Mutating a Minibinder Against a Phage Protein

The target, a phage protein, offers a surface of beta strands and neighboring loops, where nonpolar and aromatic side chains lie among charged ones. A 64-residue minibinder covers it with its first and third helices. Nothing here is measured in a lab: structures and outcomes alike are computed.

Target sequence: MIQKFVDAWTKNRDLIQSWLEPICLYCDYSDIVKATVKAIALEATGDYGDPKPDFENIHEINDGDYQGTLVYVIPEVGYQPSEYWYVRVWYGSCCGCDTLQGEQMGSKEDCIKGVMTLSLHIVQQMRKMGGDEV

Starting binder: QNEEERFEKYLEKLIKAFIKFKETGDKEKFYKEGEKVFEEAYEAGDPEDMRRLMRLFKDMKKKQ

Folding the sequences together gives this model.
Amino acid sequence: MIQKFVDAWTKNRDLIQSWLEPICLYCDYSDIVKATVKAIALEATGDYGDPKPDFENIHEINDGDYQGTLVYVIPEVGYQPSEYWYVRVWYGSCCGCDTLQGEQMGSKEDCIKGVMTLSLHIVQQMRKMGGDEV
Amino acid sequence: QNEEERFEKYLEKLIKAFIKFKETGDKEKFYKEGEKVFEEAYEAGDPEDMRRLMRLFKDMKKKQ
Repeated sequence: MIQKFVDAWTKNRDLIQSWLEPICLYCDYSDIVKATVKAIALEATGDYGDPKPDFENIHEINDGDYQGTLVYVIPEVGYQPSEYWYVRVWYGSCCGCDTLQGEQMGSKEDCIKGVMTLSLHIVQQMRKMGGDEV
Repeated sequence: QNEEERFEKYLEKLIKAFIKFKETGDKEKFYKEGEKVFEEAYEAGDPEDMRRLMRLFKDMKKKQ
């Protein structure tokens, strides 16, 4: 857990909700990750020790077909990012096993509550890329 | 728990290779680096972890 990112999420909860609420019934996990990372970027200075994640250049990698894990790779802003983060997001094939699809079956009011819970879980699971080890 | 940490280690190596590929366009180097990660993971890892890494590598290749 990257505490600074969780703190940024908490501070900007209402802003994240304002971005996601209009699309919550039809958004995908990439929309939620982008909004989450955008809120983190608002609190980062970009200075040494406080790198700004680049919410406009998130890479999505899928390890499944109908269900599986999405891997999101998030670079630091800049020409040659020196720092990267990643997060794994599990997804299912149907509304009974996929959290997002389940939330989208409800009312818009219930959907946005579920989407915000997913956003919080995503930021809590973000990891910083480690260095090489031999 | 140790298995999950080991899987994450190989995953990060694949992500690093993918990042270099996106930056340089060097497909041959990406394949070589990816295969090396699989060899290391195969010798040390769980067969299920190997299958997951293979599917990720396959998807990374599609994004070229």

Each trial mutates the best design so far and is compared with it. Mutated residues always belong to the binder, and the partners they touch to the target.

In the first helix, Ile15 rests on Val73, Tyr86 and Met129, and Lys16 on Met129. Does mutating isoleucine 15 to leucine and lysine 16 to arginine disrupt association? No, predicted association is about the same, and neither is kept. Leucine retains those partners and adds Val71, while arginine only grazes Met129 and the glycines after it.

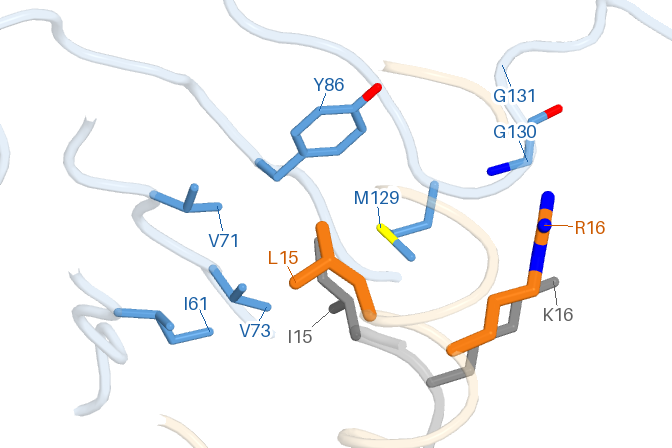
Isoleucine 15 to leucine and lysine 16 to arginine near Val73, Tyr86 and Met129, with old side chains gray, new ones orange and target residues blue. Dashes in these pictures mark polar contacts in a single prediction; the text goes by what most predictions agree on, which may be fewer bonds.

Lys9, in the same helix, has no steady partner. How does lysine 9 to glutamine affect affinity? There is no discernible predicted effect, so lysine stays. Glutamine finds no lasting contact either.

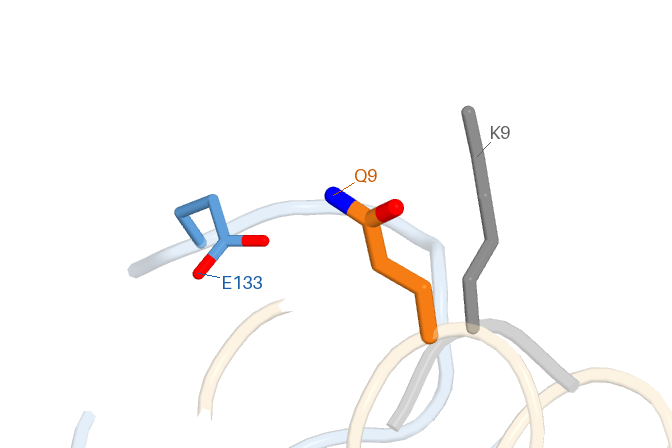
Lysine 9 to glutamine, with the target's Glu133.

Glu23, near that helix's end, hydrogen-bonds to Tyr84. Will the target be bound less tightly after glutamate 23 to lysine? No, more tightly in the prediction, and the mutation is kept. Lysine lies against Tyr84 and hydrogen-bonds to the Pro81 backbone. Its long stem and hydrogen-donating tip probably suit an aromatic ring beside backbone oxygens.

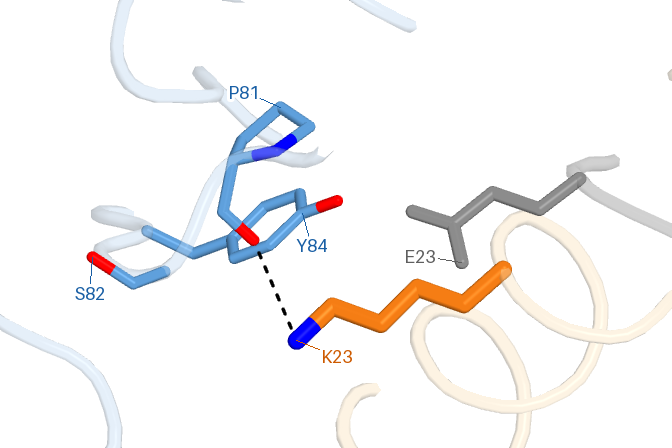
Glutamate 23 to lysine, with the target's Pro81, Ser82 and Tyr84.

Glu8 hydrogen-bonds to Tyr86 and forms salt bridges with Arg88 and Arg127, while Met60, in the third helix, touches Ile61. What would you anticipate from glutamate 8 to alanine with methionine 60 to tyrosine? A predicted decline, and both are dropped. The model cannot place this binder reliably, so its contacts are unknown. Lost polar bonds, added bulk or both could be responsible.

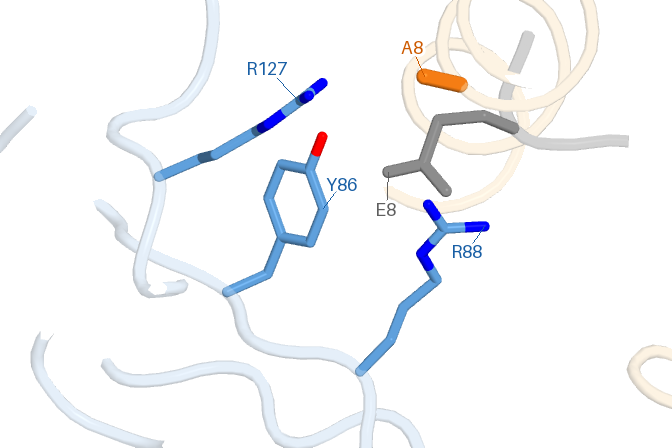
Glutamate 8 to alanine, with the target's Tyr86, Arg88 and Arg127.

Lys22 just brushes His59, and Gly34, in the second helix, has no steady partner. Do lysine 22 to leucine and glycine 34 to alanine disrupt association? No, they are predicted to promote it, and both carry forward. Leucine settles against His59 and Tyr84, while alanine makes no steady contact. Better packing or a stabler helix could explain the gain, but the two are not separated.

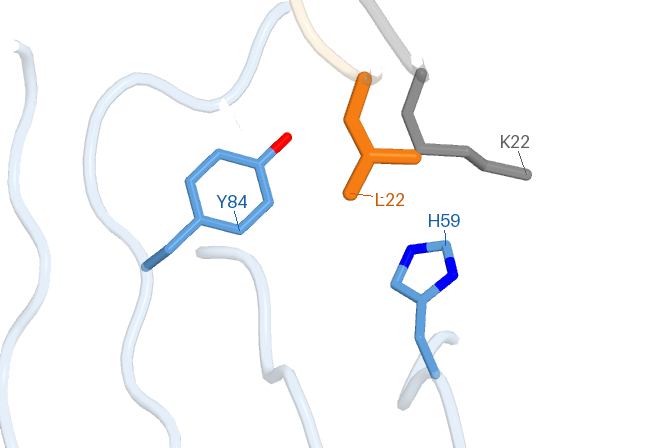
Lysine 22 to leucine, with the target's His59 and Tyr84.

Glu8 still bonds to Tyr86, Arg88 and Arg127. What does glutamate 8 to glutamine do to affinity? Nothing discernible in the prediction, so glutamate remains. Glutamine hydrogen-bonds to Tyr86 and Arg88, suggesting that neutral polar bonds can replace the salt bridges.

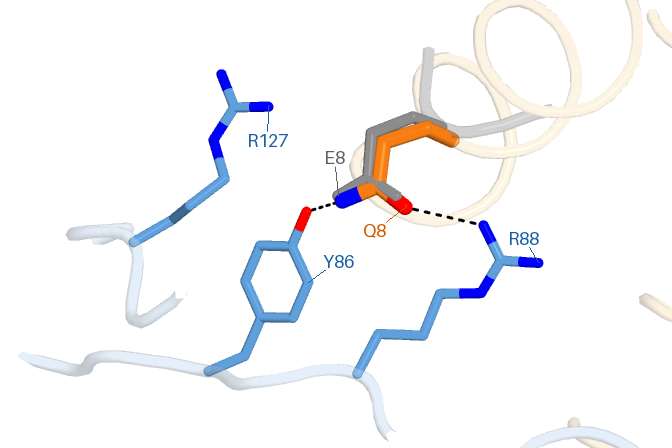
Glutamate 8 to glutamine, with the target's Tyr86, Arg88 and Arg127.

Lys16 leans on Met129, while Asp59, in the third helix, touches Ile61 and hydrogen-bonds to the Asn62 backbone. Is the target held less tightly after lysine 16 to arginine with aspartate 59 to glutamine? No, about equally tightly in the model, and neither is adopted. Arginine keeps the Met129 contact, but glutamine loses the backbone bond and only skims the surface. Opposing effects could be hidden here.

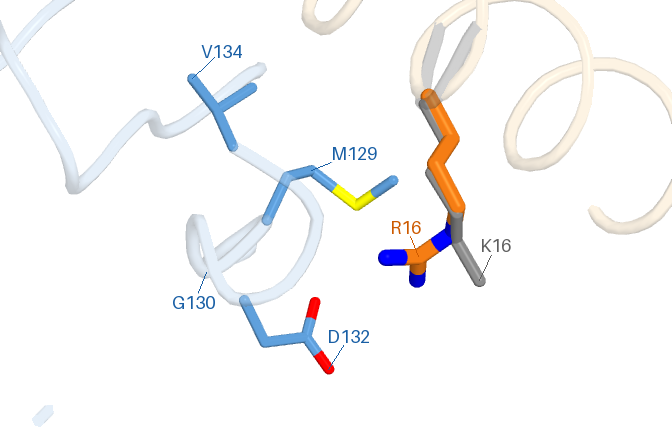
Lysine 16 to arginine, with the target's Met129, Gly130, Asp132 and Val134.

With Asp59 still against Ile61 and Asn62, what would you expect from aspartate 59 to phenylalanine? Predicted binding declines, so aspartate stays. The ring touches both residues but cannot hydrogen-bond to the backbone, and its nonpolar bulk may fit this polar edge poorly.

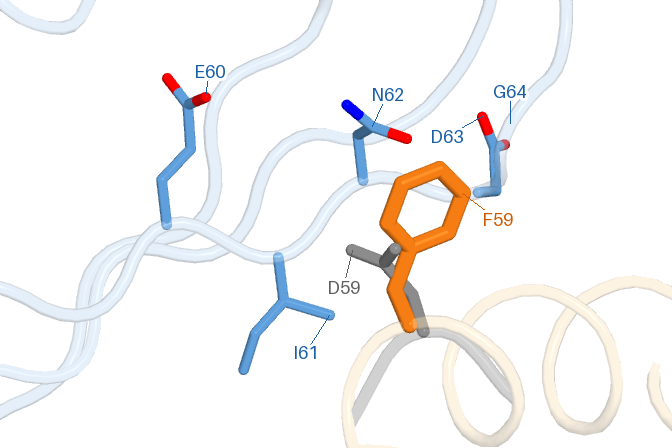
Aspartate 59 to phenylalanine, with the target's Ile61, Asn62 and Asp63.

Lys23 now lies against Tyr84 and hydrogen-bonds to the Ser82 backbone. Does lysine 23 to phenylalanine disrupt association? Yes, in the prediction, and it is discarded. The ring touches Pro81 instead, and losing both earlier partners probably costs more than that contact returns.

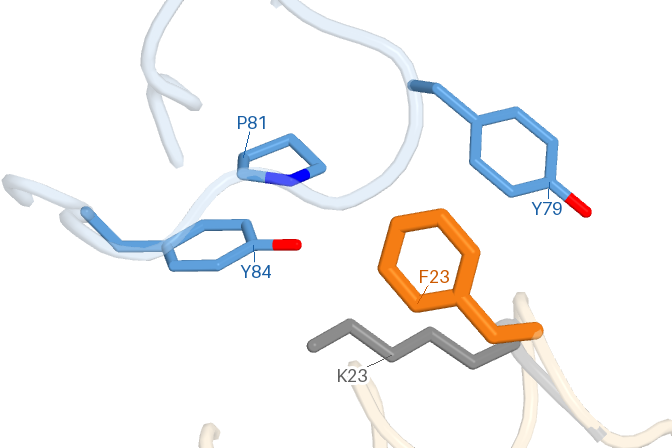
Lysine 23 to phenylalanine near Tyr79, Pro81 and Tyr84, with the old binder laid onto the new pose.

Met60 rests on Ile61. How does methionine 60 to phenylalanine affect affinity? Predicted affinity falls sharply, so methionine remains. The ring still touches Ile61, but the binder's Lys23 and Arg55 lose their hydrogen bonds to the target backbone. A rigid ring may unsettle the fit, which could also apply to the earlier tyrosine.

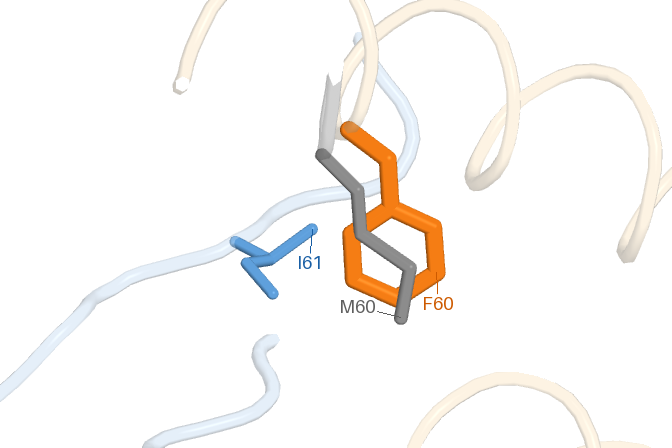
Methionine 60 to phenylalanine, with the target's Ile61.

Arg55, in the third helix, hydrogen-bonds to the Asp63 backbone and forms a salt bridge with Asp65. Will binding be less tight after arginine 55 to isoleucine? Yes, less tight by prediction, and arginine stays. Isoleucine touches Asp63 but makes neither bond, so this acidic loop appears to prefer a long, positive partner.

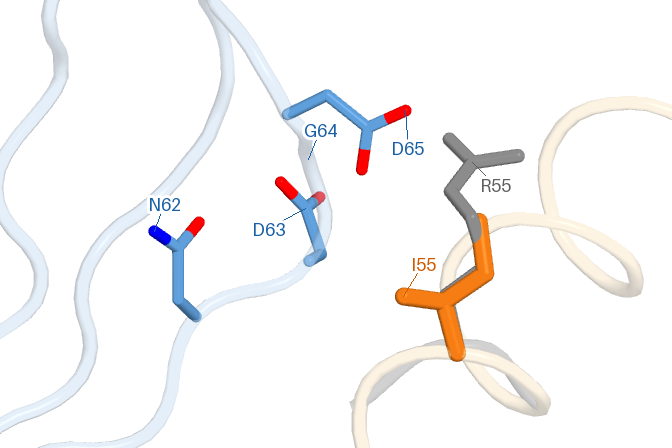
Arginine 55 to isoleucine, with the target's Asn62, Asp63, Gly64 and Asp65.

In the first helix, Glu4 touches Trp90, and Glu12 touches Met129 and pairs with Arg127. What would you anticipate from glutamate 4 to serine with glutamate 12 to methionine? Essentially no predicted change, and neither is kept. Serine grazes Arg88, and methionine lies on Met129 without the salt bridge. Neither acid seems essential.

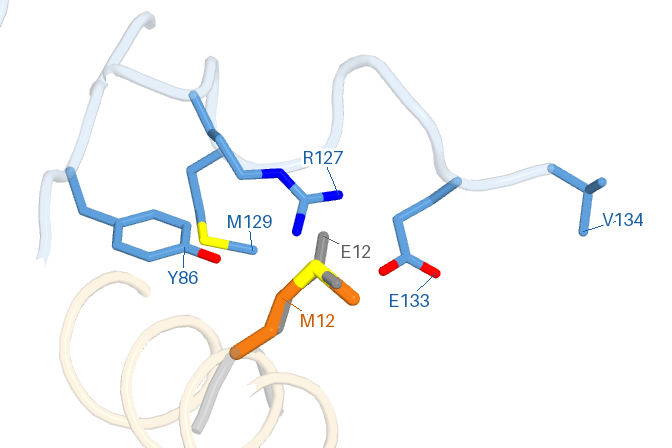
Glutamate 12 to methionine, with the target's Tyr86, Arg127 and Met129.

Leu22 sits against His59 and Tyr84. Does leucine 22 to phenylalanine disrupt association? Yes, modelled association weakens, and leucine is retained. The ring keeps only His59, and the binder's neighboring Lys23 loses Ser82, suggesting that the larger side chain fits awkwardly.

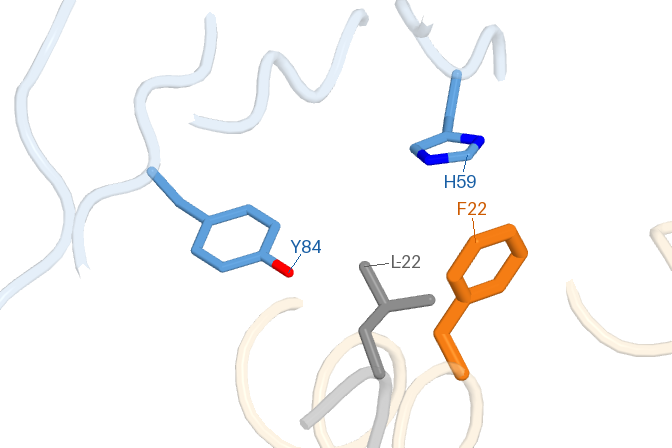
Leucine 22 to phenylalanine, with the target's His59 and Tyr84.

Lys16 still leans on Met129. How does lysine 16 to arginine, on its own, affect affinity? Predicted affinity increases, and arginine carries forward. It touches the same residue, so the contacts do not explain the gain. The mutations that accompanied it earlier may have masked a benefit.

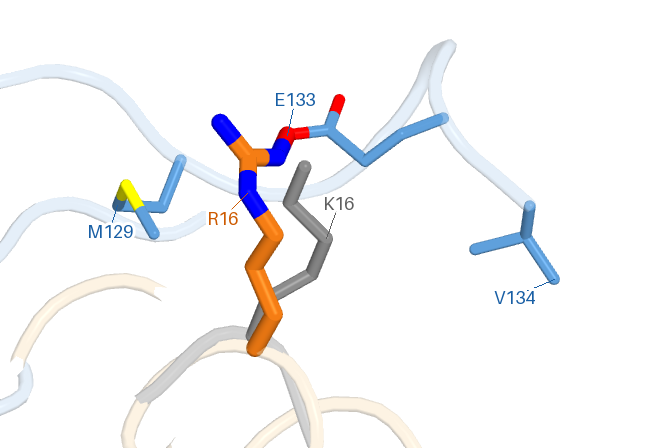
Lysine 16 to arginine, with the target's Met129, Glu133 and Val134.

Glu12 now bonds to Tyr86 and Arg127. Arg52, in the third helix, hydrogen-bonds to Thr69 and sits near the like-charged Arg88. Is the target bound less tightly after glutamate 12 to arginine with arginine 52 to glutamine? No, far more tightly in the prediction, and both are kept. Arg12 retains Tyr86, lies on Met129, hydrogen-bonds to the Lys128 backbone and forms a salt bridge with Glu133. Gln52 hydrogen-bonds to Asp63 and Thr69 without repelling Arg88. Both look favorable, but neither can be credited alone.

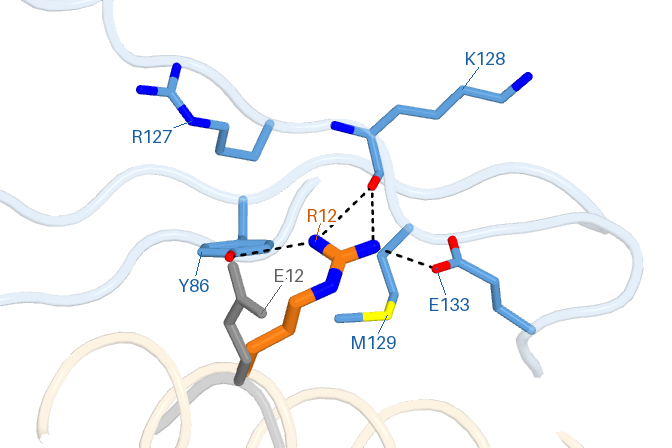
Glutamate 12 to arginine, with the target's Tyr86, Arg127, Lys128, Met129 and Glu133.

Lys20, in the first helix, touches Val134. What would you expect from lysine 20 to arginine? Essentially no change in predicted binding, so lysine stays. Arginine keeps Val134 and adds a hydrogen bond to the Glu133 backbone, perhaps worth little at the target's exposed end.

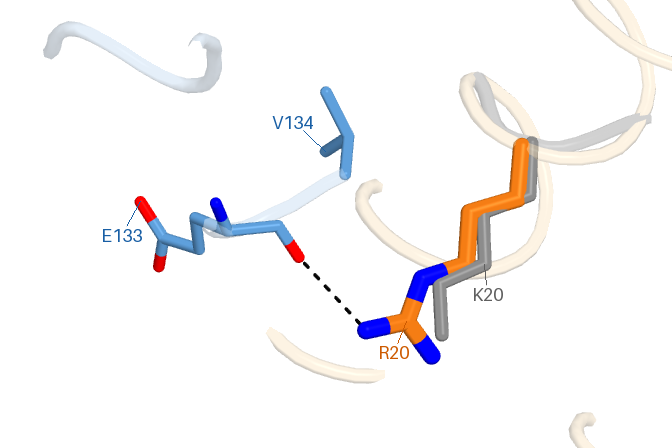
Lysine 20 to arginine, with the target's Glu133 and Val134.

Lys23 now touches only Tyr84. Does lysine 23 to methionine disrupt association? Yes, the model predicts so, and lysine remains. Methionine keeps Tyr84 and adds Val134, so lost contacts are no explanation. Since glutamate and phenylalanine also fare worse than lysine, positive charge may matter here.

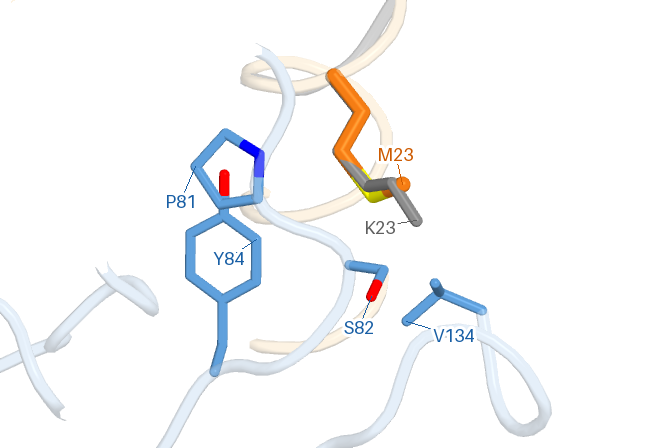
Lysine 23 to methionine, with the target's Pro81, Ser82, Tyr84 and Val134.

Leu11, in the first helix, lies against Val71 and Arg88. How does leucine 11 to glutamate affect affinity? Predicted affinity drops sharply, and leucine stays. Glutamate gains a salt bridge with Arg88 but loses Val71 and approaches the like-charged Asp63, while the binder's Phe7 and Phe18 lose contacts. A charge probably disturbs this nonpolar packing.

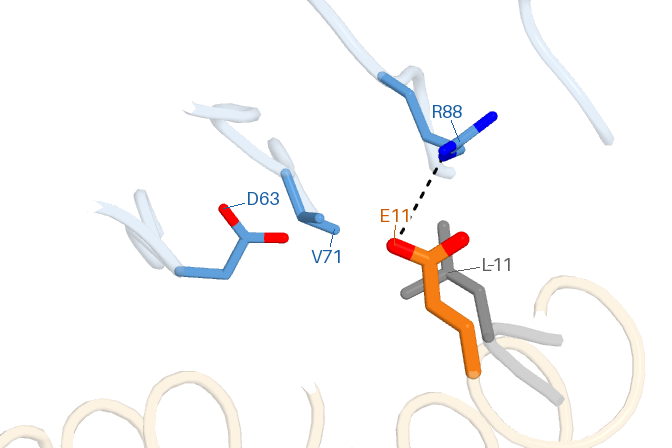
Leucine 11 to glutamate, with the target's Asp63, Val71 and Arg88.

The best design overall carries Arg12, Arg16, Leu22, Lys23, Ala34 and Gln52. Its modelled interface is confident, and its predicted binding is far better than the starting binder's.

Final binder: QNEEERFEKYLRKLIRAFIKFLKTGDKEKFYKEAEKVFEEAYEAGDPEDMRQLMRLFKDMKKKQ

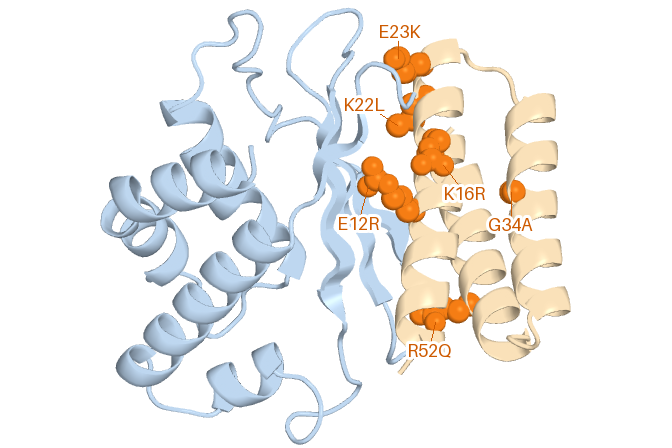
The final complex, with the target pale blue, the binder pale orange and side chains that differ from the start as orange spheres.

What does this target want from a binder? The predictions favor a nonpolar center, with the binder's Leu11, Ile15, Phe18, Ile19 and Leu56 covering the target's Ile61, Val71, Val73, Tyr86 and Met129. Of these, only positions 11 and 15 are tested. Beside them, leucine at 22 and methionine at 60 are preferred to phenylalanine.

Around that center, the predictions favor positive side chains: Arg16 on the target's Met129, Lys23 on its Tyr84, and Arg55 at its acidic Asp63 loop. Arg12, reaching the target's Glu133, and neutral Gln52, near its Arg88, are favored as a pair. Binder position 8 accepts glutamate or glutamine, and aspartate suits the target backbone opposite position 59. The changes to avoid are an acid at 11, aromatic rings at 22, 23, 59 or 60, and nonpolar replacements at 23 or 55.